Researcher: What are the two sequences?

Modeller: The target is a Rieske domain-containing protein from Mycoplasmatota, possibly a single domain of it: MRYLVCSMNVLLERQKIKFQAGTRAILVAVADGKPFAIADKCPHMGFPLSGGKYESGVIRCKEHGLEVDVRTGNVVDSPKVAFLKIAPTDRNVRSYPAVVENGSVYIEV

The starting binder is an antibody Fv: VH: EVQLVESGGGLVQPKGSLKLSCAASGFTFSDSFMNWVRQAPGKGLEWVARILRKSNNYVTYYADSVKDRFTISRDDSQSMLYLQMNNLKTEDTAMYYCVRGGSAYWGQGTSVTVSS VL: DIQMTQSPASLSASVGETVTITCRASGNVVIFLAWFQQKQGKSPQLLVYNANELEDGVPSRFSGSGSGTQYSLKINSLQPEDFGSYYCQHYFDVPLTFGGGTKLEIK

Backbone model:
């Protein structure tokens, strides 16, 4: 199902937005001038990623500092991955298609 | 405390020019999108222009009513926002406000009167 | 471009009454809508942002609601200091357009 999230103007200003698509919480963020959408759920404990620190395409979970690249949904490799015992199958946060049409950001969930 | 202080308004003849300034303090100016908004006497509010921050290449946007006549610019080192107004028309007569992105903070305004 | 249609244009009410001002957007602005109060001779002051979030320092008798294209500002238990003009504004995208305003006069 396709959702209007915001404009690129809003996304560029805020850098990241939490968006509720039905029952699914989605983090929509800008990296490299483009929108990306991932599940708003930290692989470690399931806390919202949207409350974390966002810089240059990487969102850091505020609970334990696990980092996720919003462009791919991949957990960024670090000593924390081993310390927190993040299984290989949990090292990708689900991505959703995001597009810009006439300056507006849409996601497909 | 966030402060936005506009200056440079005045009386000018049609086809004339003015440059407005806005001095900003109390926040990280370089992280903000900045706007000009105007209000003609006894009328409602009209957005005029927006300028994005450095990480967005300072991209600018203008209302159709002022496009090609007005230029918004900024100096992040001095925390200053500017509006260069050329080829002024009587319809440009208004109080001009400096507005931080998201519209949370407004200056006190500077008055521009375009009259013969 | 998205236009905001605000109603009513003017409103008279007594202290203690509850009033509601509405804005309709010509296109979906999701939740990116703000409400402002403007006193005579002063700059606008933010009351509500993101449709329903109250700005710090604004009395709780003010509340905003709505999403998509329909929005409302409600003022419960109207006080003498609430008279003035009220504007909605969307900030979904440029151009950032305002409603035509509502002049609230206290009887």
């Amino acid at each position: 199902m396709r959702y209007l999230v915001c404009s690129m103007n809003v996304l560029l200003e805020r850098q990241k937005i939490k968006f509720q698509a039905g029952t699914r919480a989605i983090l929509v963020a800008v990296a490299d001038g483009k929108p990306f959408a991932i599940a708003d759920k930290c692989p470690h404990m399931g806390f919202p990623l949207s409350g974390g620190k966002y810089e240059s395409g990487v969102i850091r979970c505020k609970e334990h500092g696990l980092e996720v690249d919003v462009r791919t949904g991949n957990v960024v490799d670090s000593p924390k991955v081993a310390f927190l015992k993040i299984a290989p199958t949990d090292r990708n946060v689900r991505s959703y298609p995001a597009v810009v049409e006439n300056g507006s950001v849409y996601i497909e969930v | 405390e966030v402060q936005l202080v506009e200056s440079g308004g005045g009386l000018v003849q049609p086809k004339g020019s003015l440059k407005l300034s806005c001095a900003a303090s109390g926040f990280t100016f370089s992280d903000s999108f900045m706007n000009w908004v105007r209000q003609a006497p006894g009328k409602g509010l009209e957005w005029v222009a927006r300028i994005l921050r450095k990480s967005n290449n300072y991209v600018t946007y203008y209302a159709d009513s002022v496009k090609d006549r007005f230029t918004i610019s900024r100096d992040d080192s001095q925390s200053m926002l500017y509006l260069q107004m050329n080829n002024l028309k009587t319809e440009d007569t208004a109080m001009y406000y400096c507005v931080r992105g998201g519209s949370a903070y407004w200056g006190q305004g500077t008055s521009v009167t375009v009259s013969s | 471009d998205i236009q905001m249609t605000q109603s009513p244009a003017s409103l008279s009410a007594s202290v203690g009454e509850t009033v509601t001002i509405t804005c309709r957007a010509s296109g979906n602005v999701v939740i990116f809508l703000a409400w402002f109060q403007q006193k005579q001779g002063k700059s606008p002051q933010l009351l509500v942002y993101n449709a329903n979030e109250l700005e710090d320092g604004v009395p709780s008798r003010f509340s905003g609601s709505g999403s998509g294209t329909q929005y409302s500002l409600k003022i419960n238990s109207l006080q003498p200091e609430d008279f003035g003009s009220y504007y909605c504004q969307h900030y979904f995208d440029v151009p950032l357009t305002f409603g035509g305003g509502t002049k609230l006069e206290i009887k």

Researcher: Where does it sit?

Modeller: Mainly on a target strand carrying L4 to S7 and a helical stretch carrying N9, V10, L12, E13 and R14. The light chain covers the strand, V10 and R14, while the heavy chain meets N9, L12 and E13. Antibody residues take H: or L:, target residues have no prefix, and numbering is sequential along each chain. All structures and binding effects here come from computation, not measurement.

Researcher: What does H:R53V do?

Modeller: Its predicted effect is neutral, so the starting design remains the running best. In CDR-H2, the arginine hydrogen-bonds to the backbone of L12 and E13 and rests against E13. Valine keeps no stable contact, and the contacts don't explain why that costs so little.

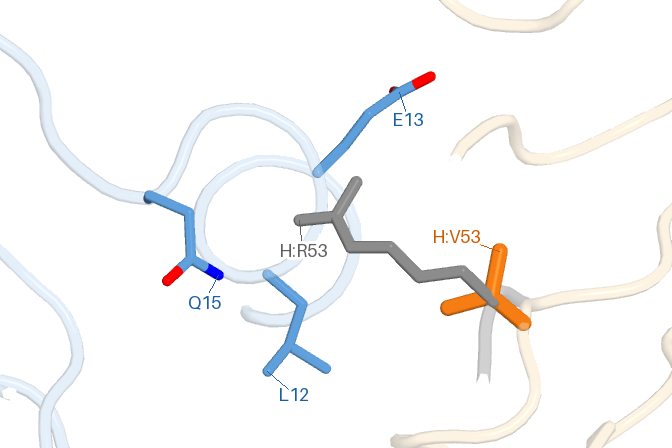
H:R53V near L12, E13 and Q15, with the old side chain gray, the new one orange and target residues blue. Only one of the repeated predictions is pictured each time, with dashes for its possible hydrogen bonds; the text goes by what most predictions agree on, which may be fewer bonds.

Researcher: And L:F92M?

Modeller: The predicted effect is strongly negative, and the swap is dropped. This CDR-L3 phenylalanine lies against L4, C6 and S7, and its backbone hydrogen-bonds to S7. With methionine, no reliable binding arrangement emerges. A flexible hydrophobic chain probably cannot replace a broad, rigid ring on this strand.

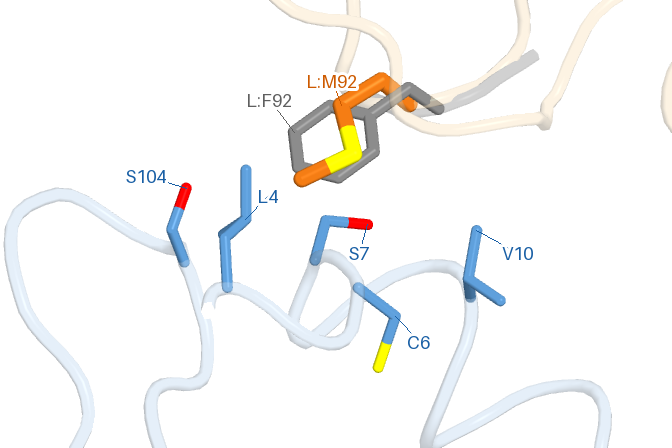
L:F92M overlaid on the earlier pose, with L4, C6, S7 and V10.

Researcher: What about H:G101S together with L:Y91R?

Modeller: This step has a positive predicted effect, and both swaps enter the running best. H:101, in CDR-H3, only grazes E13 as either glycine or serine. In CDR-L3, the tyrosine brushes V10 and R14, and the arginine just V10. Such faint contacts don't explain the gain, and neither swap can be credited alone.

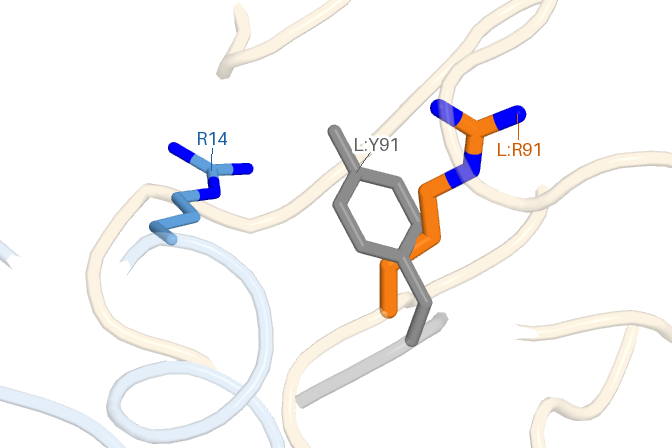
L:Y91R beside the target's R14.

Researcher: How does L:F32Y fare?

Modeller: The predicted effect is positive, so the tyrosine is carried forward. This CDR-L1 ring sits against C6, V10 and R14 both before and after. The added hydroxyl can reach the backbone of V5, where a hydrogen bond appears. That likely accounts for the gain: a polar anchor on the strand, with the packing preserved.

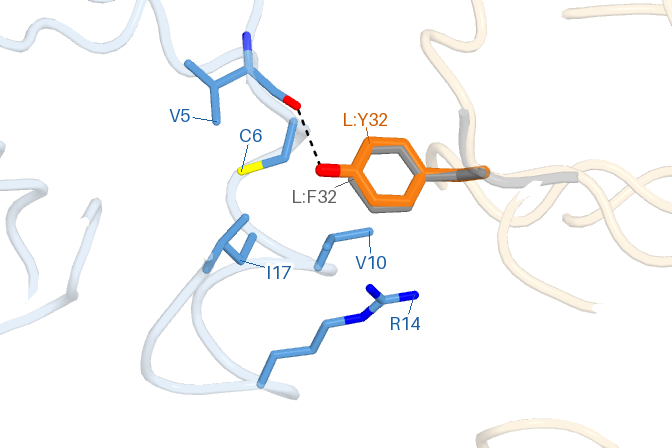
L:F32Y among V5, C6, V10, R14 and I17.

Researcher: What happens with H:L52Y?

Modeller: It is set aside, with a strongly negative predicted effect. The CDR-H2 leucine hardly reaches N9, whereas tyrosine packs against it and hydrogen-bonds to it, as L:D93 now does too. But H:R50 loses its own bond to N9, and H:N56 comes off L12. The larger ring seems to gain contacts by disturbing more useful ones.

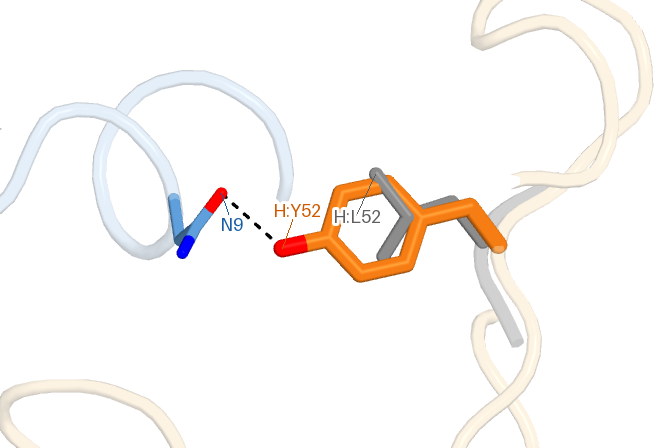
H:L52Y next to the target's N9.

Researcher: And H:R53H?

Modeller: Strongly negative is the prediction, so arginine stays. It bonds to the backbone of L12 and E13, while the histidine variant has no dependable placement on the target. Losing those bonds can hardly be the whole reason, since valine gives them up harmlessly in the starting design.

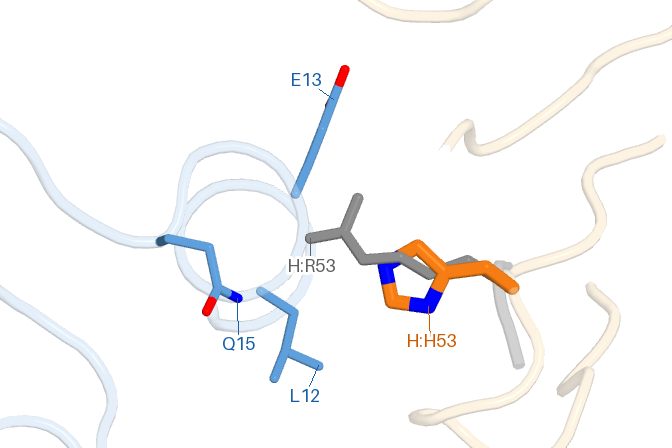
H:R53H overlaid on the earlier pose, with L12, E13 and Q15.

Researcher: What does H:F33D bring?

Modeller: A strongly negative predicted effect, leaving the running best unchanged. The CDR-H1 phenylalanine leans on L12 and E13, and with aspartate the docking becomes uncertain. The swap removes a hydrophobic partner for L12 and puts a negative charge near E13, either of which could hurt.

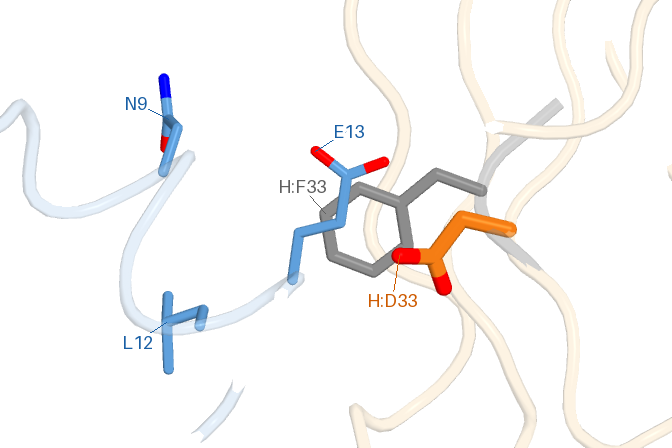
H:F33D near N9, L12 and E13.

Researcher: How about H:F33W with H:N56Q?

Modeller: For the pair, the predicted effect is strongly negative, and neither is kept. H:F33 packs against L12 and E13, and H:N56, in CDR-H2, against L12. The variant has no trustworthy pose. Both replacements are larger, so crowding around L12 is plausible, but the blame cannot be divided.

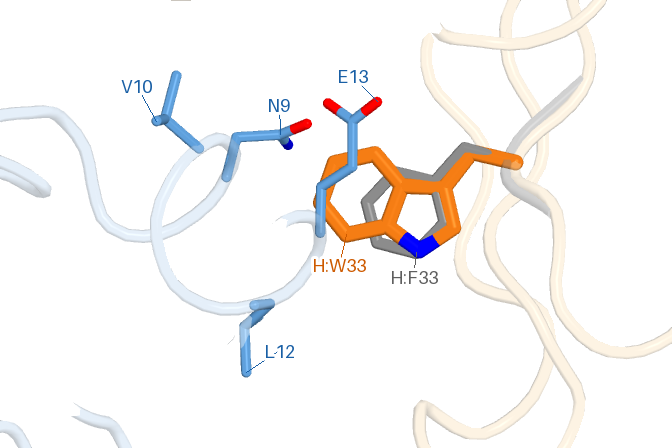
H:F33W overlaid on the earlier pose, with N9, V10, L12 and E13.

Researcher: What comes of H:R50N?

Modeller: The swap is rejected, as its predicted effect is strongly negative. This CDR-H2 arginine hydrogen-bonds to N9 and forms a salt bridge with E13. With asparagine, the antibody finds no convincing position. An amide can still hydrogen-bond, but it presumably lacks the reach and charge to serve both partners.

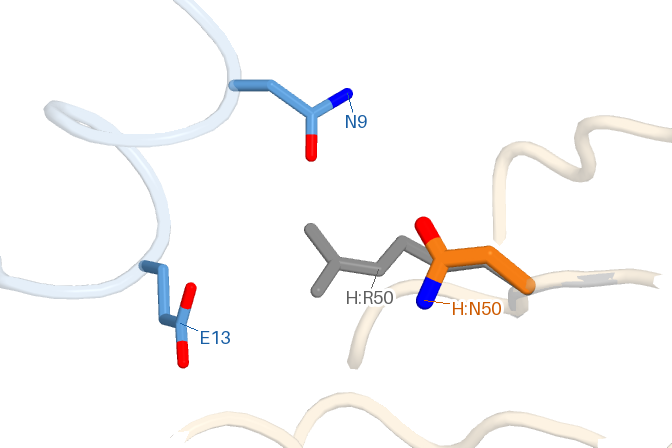
H:R50N overlaid on the earlier pose, with N9 and E13.

Researcher: And H:R50H combined with L:D93S?

Modeller: This step is predicted to be strongly negative, and both are discarded. The arginine's links to N9 and E13 and the CDR-L3 aspartate's packing on S7 give way to an unresolved pose. Histidine is shorter and mostly uncharged, so it may share asparagine's shortcomings, though L:D93S could also contribute.

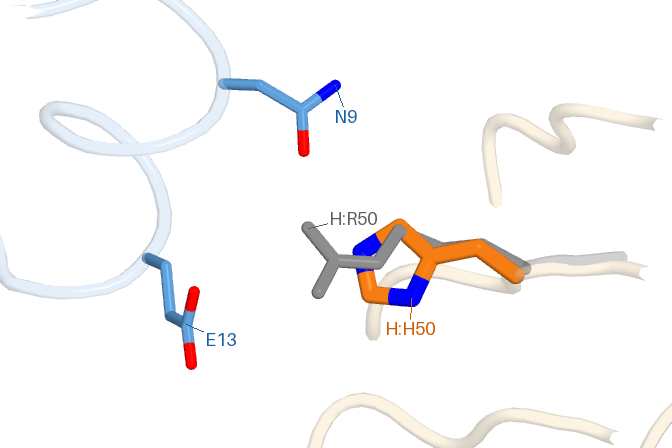
H:R50H overlaid on the earlier pose, with N9 and E13.

Researcher: What about L:N28D with L:F92V?

Modeller: Together they have a strongly negative predicted effect, so the running best stands. L:N28, in CDR-L1, touches L4, while L:F92 spans L4, C6 and S7. No reliable complex is modelled after the swaps. Losing the ring is a likely cause, given the methionine result, but the new charge is not tested separately.

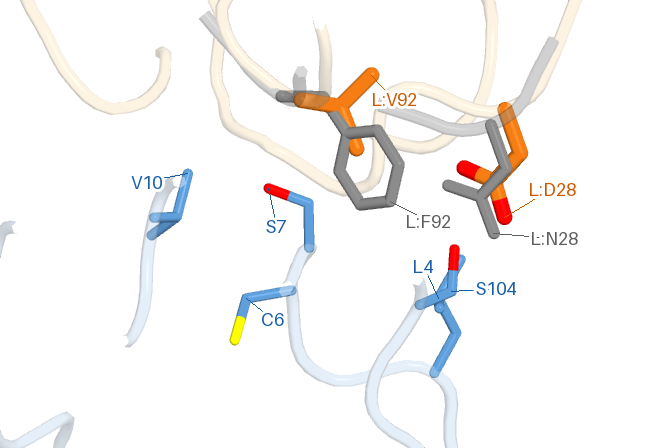
L:F92V and L:N28D overlaid on the earlier pose, with L4, C6, S7 and V10.

Researcher: How does H:S101L do?

Modeller: The predicted effect is about neutral, and serine remains. In the running best, that serine now hydrogen-bonds to E13, which leucine only skims. The bond therefore seems to contribute little, and the position appears to have room for a larger side chain.

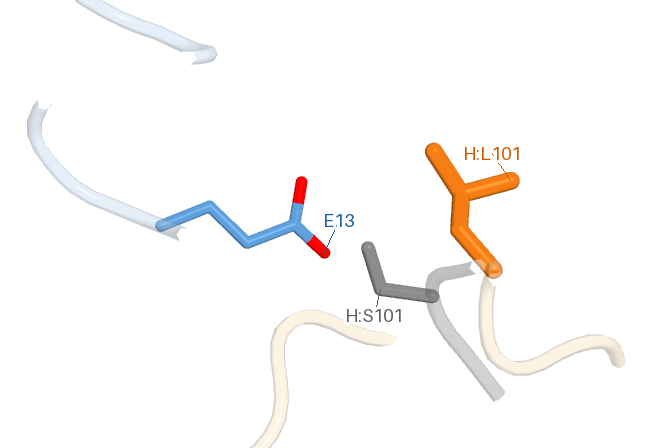
H:S101L beside the target's E13.

Researcher: And L:Y32R?

Modeller: Here the prediction is strongly negative, so tyrosine is retained. It bonds to the V5 backbone and packs against C6, V10 and R14, whereas the arginine variant cannot be placed with confidence. Arginine probably fits the nonpolar patch less well than either aromatic ring, and its charge may repel R14.

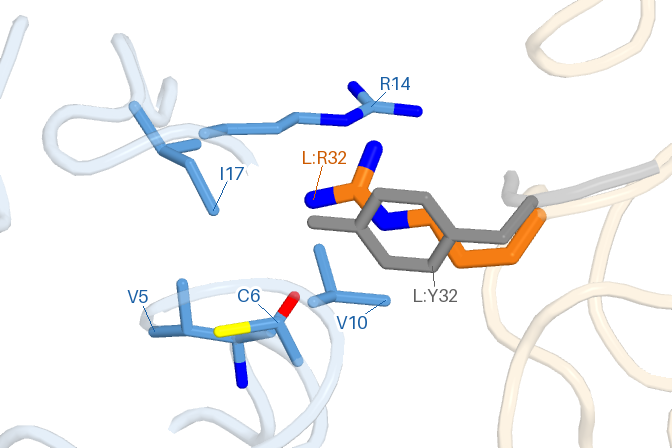
L:Y32R overlaid on the earlier pose, with V5, C6, V10, R14 and I17.

Researcher: What does H:R53K do?

Modeller: Its predicted effect is negative, and it is not adopted. Arginine's bonds to the L12 and E13 backbone disappear, lysine makes no lasting contact, and H:N56 loses its packing on L12. Positive charge alone is evidently insufficient. The contacts don't explain why valine fares better, although that swap is made in an earlier design.

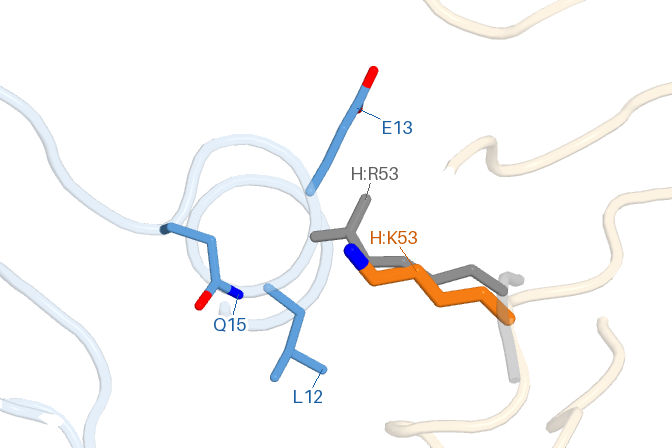
H:R53K near L12, E13 and Q15.

Researcher: How about L:N50D?

Modeller: With a positive predicted effect, it joins the running best. The CDR-L2 asparagine hydrogen-bonds to R14, and aspartate turns that into a salt bridge. The two side chains are nearly the same shape, so the gain likely comes from adding a complementary charge without disturbing the fit.

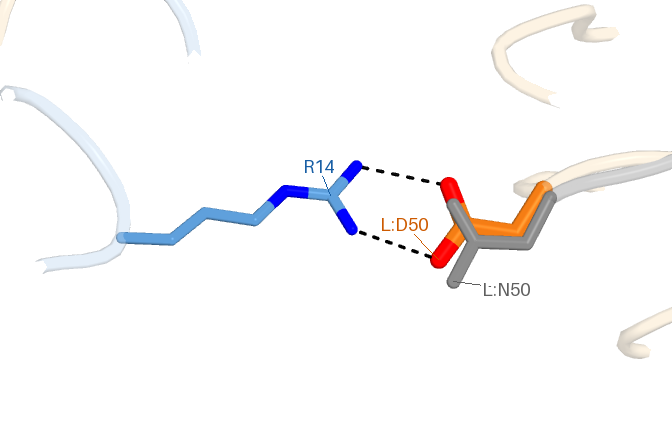
L:N50D beside the target's R14.

Researcher: And L:F92P?

Modeller: The predicted effect is strongly negative, so phenylalanine stays. Its packing on L4, C6 and S7 and its backbone bond to S7 are replaced by no credible pose. Like methionine and valine, proline lacks the aromatic face, and it may also bend the loop away from the strand.

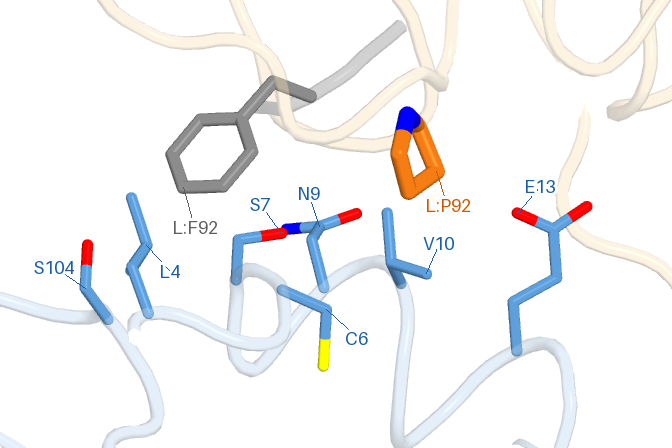
L:F92P overlaid on the earlier pose, with L4, C6, S7 and V10.

Researcher: Which design comes out best overall?

Modeller: The one carrying H:G101S, L:Y91R, L:F32Y and L:N50D. Its predicted improvement over the start is large, and its interface is modelled with confidence. There, both H:R50 and the framework residue H:Y61 hydrogen-bond to N9, although the salt bridge from H:R50 to E13 no longer appears.

Its sequence is: VH: EVQLVESGGGLVQPKGSLKLSCAASGFTFSDSFMNWVRQAPGKGLEWVARILRKSNNYVTYYADSVKDRFTISRDDSQSMLYLQMNNLKTEDTAMYYCVRSGSAYWGQGTSVTVSS VL: DIQMTQSPASLSASVGETVTITCRASGNVVIYLAWFQQKQGKSPQLLVYDANELEDGVPSRFSGSGSGTQYSLKINSLQPEDFGSYYCQHRFDVPLTFGGGTKLEIK

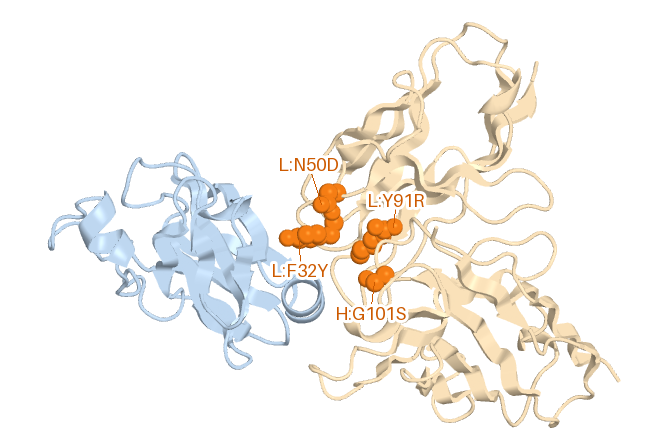
The final complex, with the target pale blue, the binder pale orange and side chains that differ from the start as orange spheres.

Researcher: So what does this target want from a binder?

Modeller: On the light chain, the predictions favor aromatic rings over the strand and V10: phenylalanine at L:92, and tyrosine at L:32, which also reaches the V5 backbone. They favor an acidic side chain at L:50, facing R14. On the heavy chain, they favor phenylalanine at H:33 against L12 and E13, and arginine at H:50 reaching N9. Arginine is also the safer choice at H:53, while H:101 accepts serine or leucine.

They argue against giving up those rings, shortening H:50, putting histidine or lysine at H:53, or crowding N9 with a ring at H:52. Like charges also appear unwelcome, whether an acid near E13 or a base near R14. The clearest predicted gains come from swaps that keep a side chain's shape and add a matching hydrogen bond or charge.